# Reshaping a minibinder against a Deinococcus penicillin-binding protein

A loop leucine, flanked by an arginine and a glycine, marked the binding site on the target, a penicillin-binding protein from Deinococcus. Nearby strands and a helix added hydrophobic and charged side chains.

Target sequence: MKCPSGGLALGLLLMASPALAVPRLGEALPPHPWQTQRAPLELVVVYSHDCGDLGALWKDVLQAGVPVRAVNAEGVTAPAPGGVNVWRGEDATRFSRELRVRVYPSILLVREGRILSLWEGTIDLKALRELL

The starting design was a helical minibinder of 93 residues: GREQVRAFIRILRAILYQNRRYLTPAQERALRNMLAFFERRLRNPDKAAAGARNFLYRNLRRRAREAADGGADEDDASFFYVLYELLYRKLRQ

Predicted complex (target, then binder):
Amino acid sequence: MKCPSGGLALGLLLMASPALAVPRLGEALPPHPWQTQRAPLELVVVYSHDCGDLGALWKDVLQAGVPVRAVNAEGVTAPAPGGVNVWRGEDATRFSRELRVRVYPSILLVREGRILSLWEGTIDLKALRELL
Amino acid sequence: GREQVRAFIRILRAILYQNRRYLTPAQERALRNMLAFFERRLRNPDKAAAGARNFLYRNLRRRAREAADGGADEDDASFFYVLYELLYRKLRQ
């Protein structure tokens, strides 16, 4: 049987949604409000109100020592710690959609506006510390 | 020094293992090749730091050209560029 380039090609493009349905490593961030103030490394947290209590996540990412960019992917207000500027609204939702974020929270390690590492659901602090 | 090569190995392992399911085949192959290179250099320490610096210069220049020219998959080329820039920054620390 041939590889999926035959009659399954269109179906495979849709069936490849796990690979195409996540942020790609190396992908440039869509337009965002901190483009002129990017740090060498930063964490982008894409979350929604459906995530439940993210207190432990926020504590972990805020201890990383790099800027944290909070993106509320949906229109419903969700809590964030004081001192964290949260980007929300139609453009923030578009940002999440253009990155194909499926799992909230998704945490992106970003260098020079491009994705270097992705965590879905939770973050692995040991792995993160090695990258910092 | 040897400390820098150890740091490179830790960084490459962290990216490879954390992101294994998200890596393209080209990204995974490059990470594994770089990891094997630095692990070999650590076992032969006489020229570990100089070898690492020379390797990154040759590969950083090549990967930067590929990203600028758009000749490879743009996301793969950009991933290689930002990875080499991260490692290069560690050399300067």
């Amino acid at each position: 049987m041939k590889c999926p380039s035959g009659g399954l090609a269109l179906g495979l493009l849709l069936m490849a949604s796990p690979a195409l349905a996540v942020p790609r490593l190396g992908e440039a961030l869509p337009p965002h409000p901190w483009q002129t103030q990017r740090a060498p490394l930063e964490l982008v947290v894409v979350y929604s109100h459906d995530c439940g209590d993210l207190g432990a996540l926020w504590k972990d990412v805020l201890q990383a020592g790099v800027p944290v960019r909070a993106v509320n992917a949906e229109g419903v207000t969700a809590p964030a710690p004081g001192g964290v500027n949260v980007w929300r609204g139609e453009d923030a939702t578009r940002f999440s959609r253009e990155l194909r974020v499926r799992v909230y929270p998704s945490i992106l390690l970003v260098r020079e506006g491009r994705i270097l590492s992705l965590w879905e659901g939770t973050i692995d602090l040991k792995a993160l510390r090695e990258l910092l | 020094g040897r400390e820098q090569v150890r740091a490179f190995i830790r960084i490459l392992r962290a990216i490879l293992y954390q992101n294994r399911r998200y890596l393209t085949p080209a990204q995974e192959r490059a990470l594994r090749n770089m990891l094997a290179f630095f692990e070999r250099r650590l076992r032969n320490p006489d020229k570990a730091a100089a070898g690492a610096r020379n390797f990154l210069y040759r590969n950083l220049r090549r990967r930067a050209r590929e990203a600028a020219d758009g000749g490879a998959d743009e996301d793969d080329a950009s991933f290689f560029y930002v990875l080499y820039e991260l490692l290069y920054r560690k050399l300067r620390q």

All structures and binding outcomes here were predicted on a computer, not measured. Each mutant carried swaps in the binder, made on the best design so far and compared with it.

## 1. Ile15, Tyr22, Val82

With tyrosine in place of Ile15, histidine in place of Tyr22 and methionine in place of Val82, the mutant ranked better and was carried forward.

On the first helix, Tyr15 added a hydrogen bond to the backbone of target Leu116. His22 kept the old hydrogen bond to target Glu120 and gained others to the target backbone at Pro23 and Leu25. On the fourth helix, Met82 reached target Leu116, which the shorter valine had not. Any of these could have contributed.

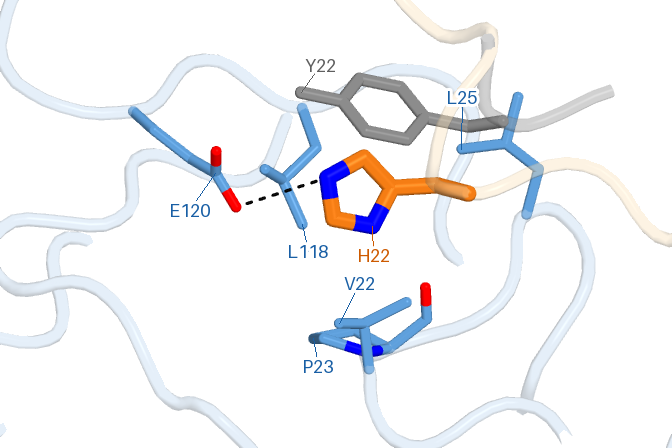
Histidine (orange) in place of Tyr22 (gray), with target Pro23, Leu25 and Glu120 in blue. These views use one predicted model apiece and draw its polar contacts as dashes; the text follows the consensus of the predictions, so the two can differ.

## 2. Tyr15, Gln27, Glu74

Isoleucine in place of Tyr15, arginine in place of Gln27 and valine in place of Glu74 lowered computed binding. Ile15 gave up the hydrogen bond to target Leu116, and Val74 the salt bridge to target Arg114. Arg27, like the glutamine, bonded to the backbone of target Leu25.

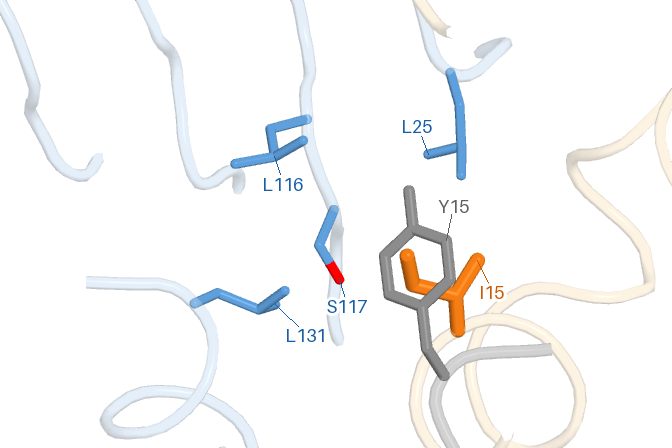
Isoleucine in place of Tyr15, near target Leu25, Leu116 and Leu131.

## 3. Thr24, Met82, Glu85

Isoleucine in place of Thr24, phenylalanine in place of Met82 and threonine in place of Glu85 made a poorer predicted binder. Phe82 lay against target Arg111 and Glu112, losing the flexible methionine's contact with target Arg114 and Leu116. Uncharged Thr85 could not keep the salt bridge to target Arg111.

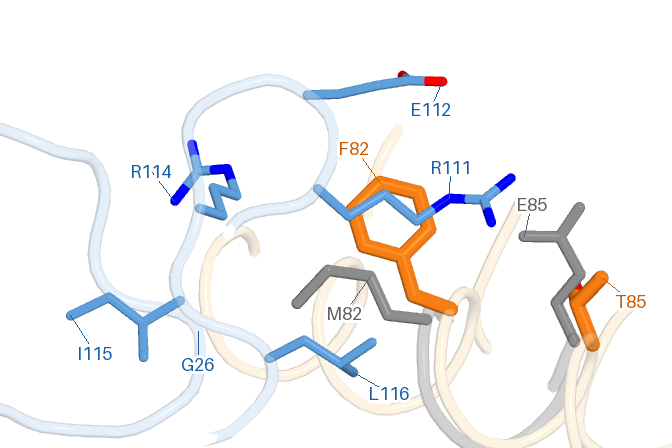
Phenylalanine in place of Met82 and threonine in place of Glu85, near target Arg111, Arg114 and Leu116.

## 4. Arg21, Asp75, Ser78

Alanine in place of each of Arg21, Asp75 and Ser78 left the ranking about level. Arg21's salt bridge to target Glu120 disappeared, along with Asp75's to target Arg24 and Arg114 and Ser78's hydrogen bond to the latter. Binder Asp73 and Asp76 now paired with target Arg24, perhaps compensating.

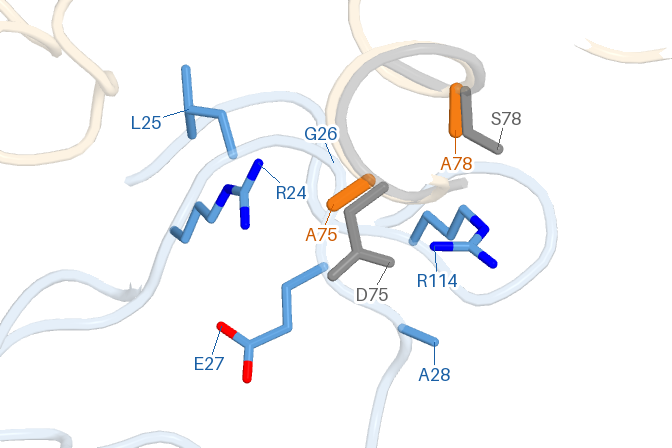
Alanine in place of Asp75 and Ser78, near target Arg24 and Arg114.

## 5. Leu12, Asp75, Leu86

Valine in place of Leu12 and Leu86, with alanine in place of Asp75, hardly moved computed binding. Position 12 made no lasting target contact, and Val86 still met target Leu131. Again binder Asp73 and Asp76 took over the pairing with target Arg24.

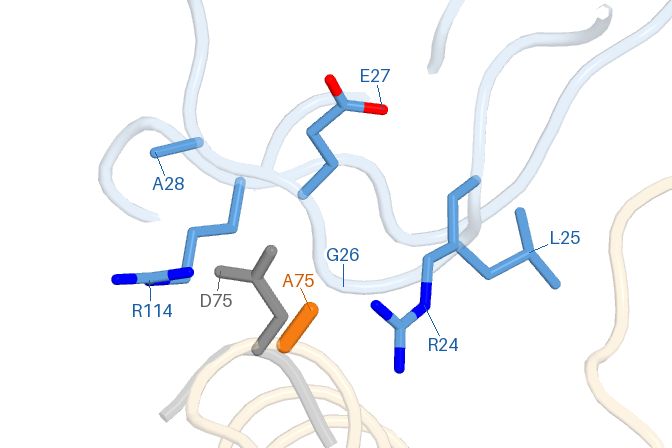
Alanine in place of Asp75, near target Arg24, Gly26 and Arg114.

## 6. Arg21, Thr24, Leu86

Alanine in place of Arg21, serine in place of Thr24 and valine in place of Leu86 were together predicted to stabilize the complex, and were kept.

Ala21 lost the salt bridge to target Glu120, Ser24 loosened the contact with target Arg24, and Val86 stayed against target Leu131. Although binder Asp75 gained contact with target Glu27, these changes did not readily explain the improvement.

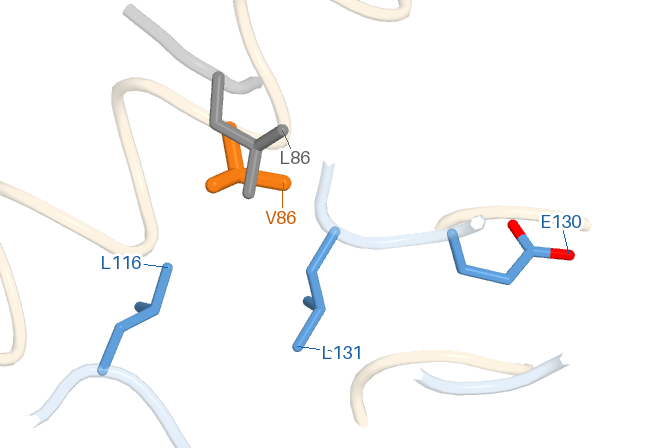
Valine in place of Leu86, near target Leu116, Glu130 and Leu131.

## 7. Tyr15, His22, Asp75

With leucine in place of Tyr15, phenylalanine in place of His22 and alanine in place of Asp75, the mutant ranked about the same. The old side chains' polar contacts vanished, but Phe22 preserved the ring packing and the backbone hydrogen bond with target Leu25. Binder Gln18 gained a hydrogen bond to target Asp124, possibly offsetting the losses.

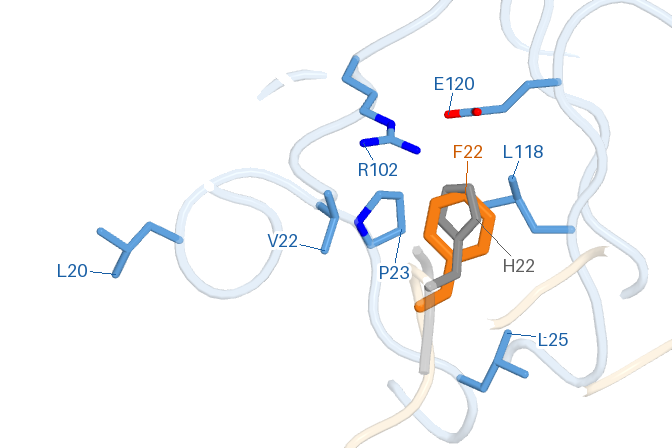
Phenylalanine in place of His22, near target Pro23, Leu25, Leu118 and Glu120.

## 8. Gly70, Glu85, Lys90

Aspartate in place of Gly70, arginine in place of Glu85 and tyrosine in place of Lys90 were, as a set, expected to hurt. Arg85 put a positive charge beside target Arg111, probably turning attraction into repulsion. Tyr90 kept the hydrogen bond to the backbone of target Glu130 but lost lysine's salt bridge.

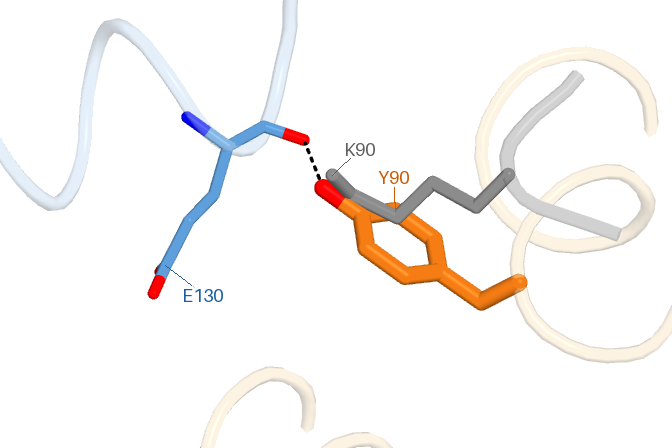
Tyrosine in place of Lys90, beside target Glu130.

## 9. Arg10, Ile11, Asp76

Tyrosine in place of Arg10 and Asp76, with leucine in place of Ile11, sent computed binding sharply down. Leu11 still rested on target Glu130, but neither tyrosine held a stable contact. The likely cost lay in the salt bridges removed, from Arg10 to target Glu130 and from Asp76 to target Arg24.

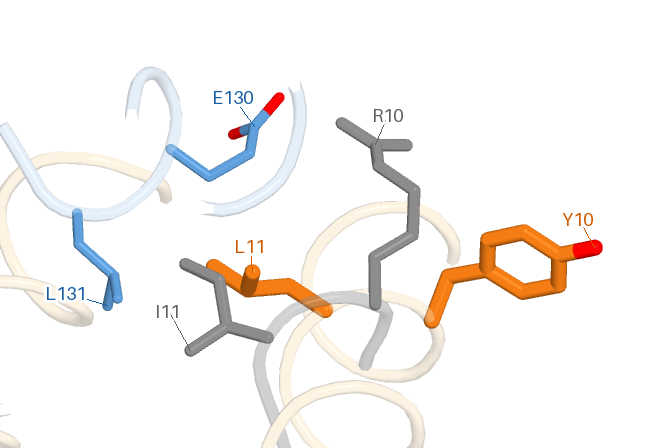
Leucine in place of Ile11 and tyrosine in place of Arg10, near target Glu130 and Leu131.

## 10. Arg10, Asp73, Glu85

The mutant with phenylalanine in place of Arg10, methionine in place of Asp73 and serine in place of Glu85 ranked far worse. These neutral side chains gave up salt bridges to target Glu130, Arg24 and Arg111, respectively. Binder Glu74 also parted from target Arg114, so charge pairing suffered across the site.

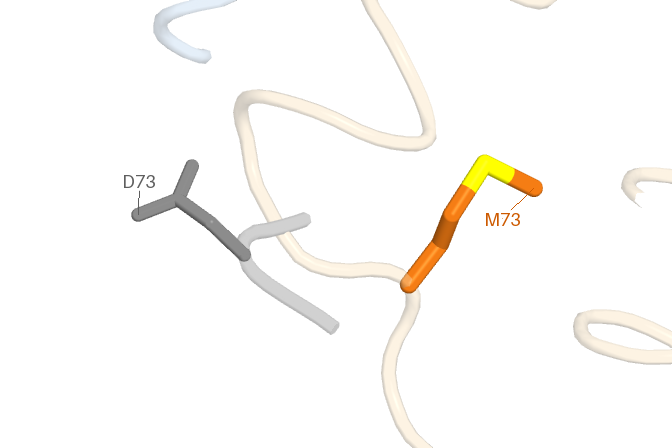
Methionine in place of Asp73, with the old binder laid onto the new pose and no target residue close enough to draw.

## 11. Leu23, Asp73, Asp75

Lysine in place of Leu23 and phenylalanine in place of Asp73 and Asp75 gave a comparable predicted binder. Lys23 still leaned on target Leu25. The aspartates' salt bridges were gone, but Phe75 lay along the target loop around Arg24. Neither acid seemed essential while binder Glu74 and Asp76 remained.

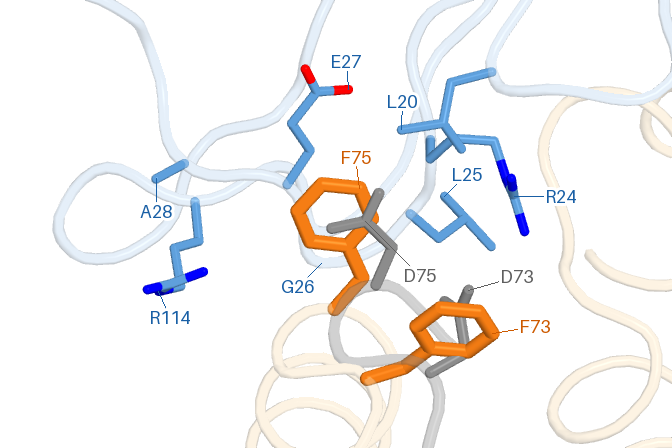
Phenylalanine in place of Asp73 and Asp75, with target Leu20, Arg24, Gly26 and Glu27.

## 12. Asp73, Asp76, Ser78

Tryptophan in place of Asp73, glutamine in place of Asp76 and lysine in place of Ser78 were predicted to destabilize the complex. Positions 73 and 76 no longer paired with target Arg24. Where serine had hydrogen-bonded to target Arg114, Lys78 brought a like charge, plausibly a further penalty.

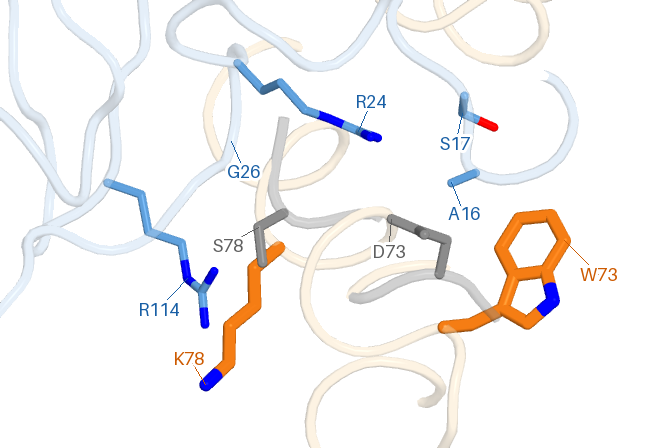
Lysine in place of Ser78 and tryptophan in place of Asp73, with target Arg24 and Arg114.

## 13. Arg10, Asp75, Phe79

With glutamine in place of Arg10, serine in place of Asp75 and leucine in place of Phe79, computed binding fell. Leu79 still touched target Leu25, while positions 10 and 75 lost their salt bridges. Since removing Asp75 had been tolerated before, the missing link from Arg10 to target Glu130 was the stronger suspect.

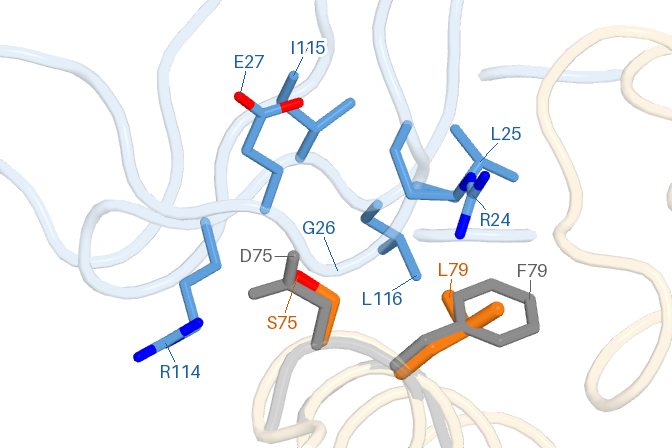
Serine in place of Asp75 and leucine in place of Phe79, near target Leu25, Gly26 and Arg114.

## 14. Glu74, Asp76, Leu83

Alanine in place of Glu74, asparagine in place of Asp76 and histidine in place of Leu83 produced a much poorer predicted binder. Salt bridges from Glu74 to target Arg114 and from Asp76 to target Arg24 were lost, as was binder Asp75's packing. Asparagine resembles aspartate in shape, suggesting that charge mattered. His83, like the leucine, only grazed target Leu116.

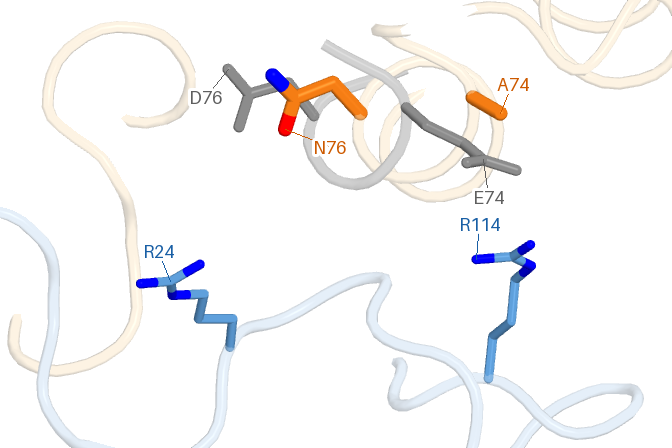
Alanine in place of Glu74 and asparagine in place of Asp76, with target Arg24 and Arg114.

## 15. Ala7, Tyr15, Gly70

Threonine in place of Ala7 and Tyr15, with aspartate in place of Gly70, made little difference to the ranking. Positions 7 and 70 stayed marginal to the interface. Thr15 lost most of tyrosine's packing and its hydrogen bond to target Leu116, and binder Lys90 lost its salt bridge to target Glu130. The contacts did not explain this tolerance.

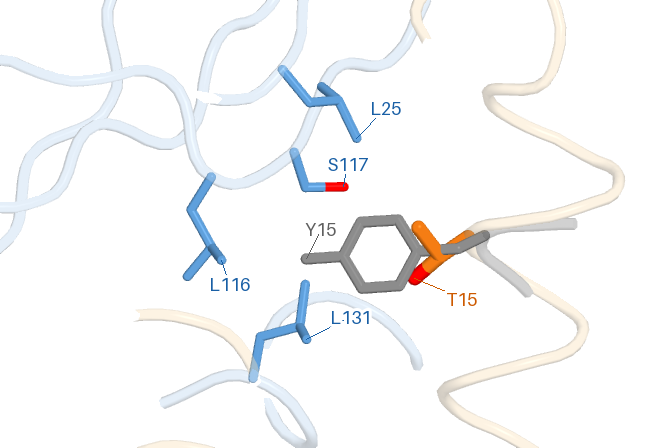
Threonine in place of Tyr15, with target Leu25, Leu116 and Leu131.

## 16. Ala52, Asp75, Tyr88

Leucine in place of Ala52, alanine in place of Asp75 and glutamate in place of Tyr88 were jointly expected to help, and were retained.

Ala75 gave up its salt bridges but stayed against target Arg24 and Gly26. Positions 52 and 88 had no consistent target contact before or after, so the interface offered no clear explanation.

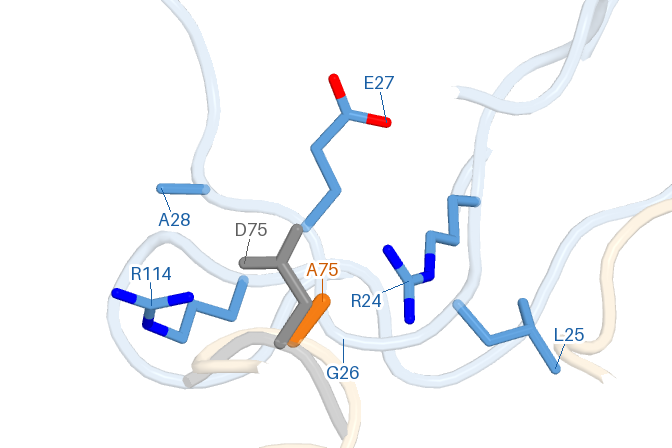
Alanine in place of Asp75, near target Arg24, Gly26 and Arg114.

## The final design

Mutant 16 was the best overall and ranked far better than the start. It combined Tyr15, His22 and Met82 from mutant 1 and Ala21, Ser24 and Val86 from mutant 6 with its own Leu52, Ala75 and Glu88.

Final sequence: GREQVRAFIRILRAYLYQNRAHLSPAQERALRNMLAFFERRLRNPDKAAAGLRNFLYRNLRRRAREAADGGADEADASFFYMLYEVLERKLRQ

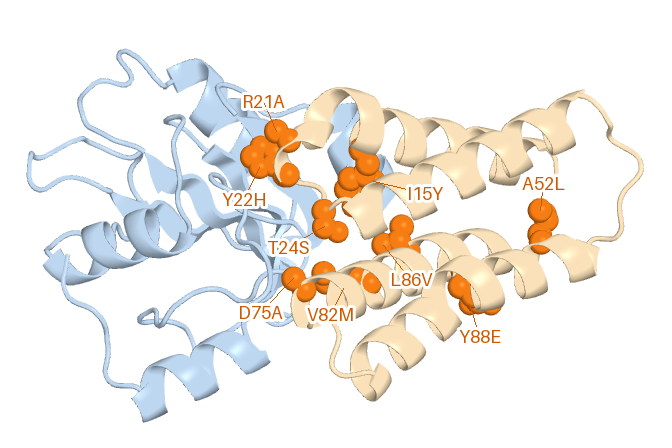
The final complex, with the target pale blue, the binder pale orange and side chains that differ from the start as orange spheres.

## What this target wants from a binder

Because swaps always came in groups, preferences at single positions remained inferences. Most consistently, the predictions favored complementary charges: binder Arg10 facing target Glu130, and acids at binder positions 74, 76 and 85 facing target Arg114, Arg24 and Arg111, respectively. Every mutant that replaced one of these ranked worse.

Between those pairs, the favored designs set a ring at binder position 22 against target Leu25 and Leu118, a flexible methionine at 82 against target Leu116, and an aliphatic side chain at 86 against target Leu131. Binder position 15 carried tyrosine but tolerated leucine or threonine, and positions 21, 73 and 75 could do without a charge.

The predictions argued against removing several acids that face the target's arginines at once, and against positive side chains at binder positions 78 and 85, beside target Arg114 and Arg111.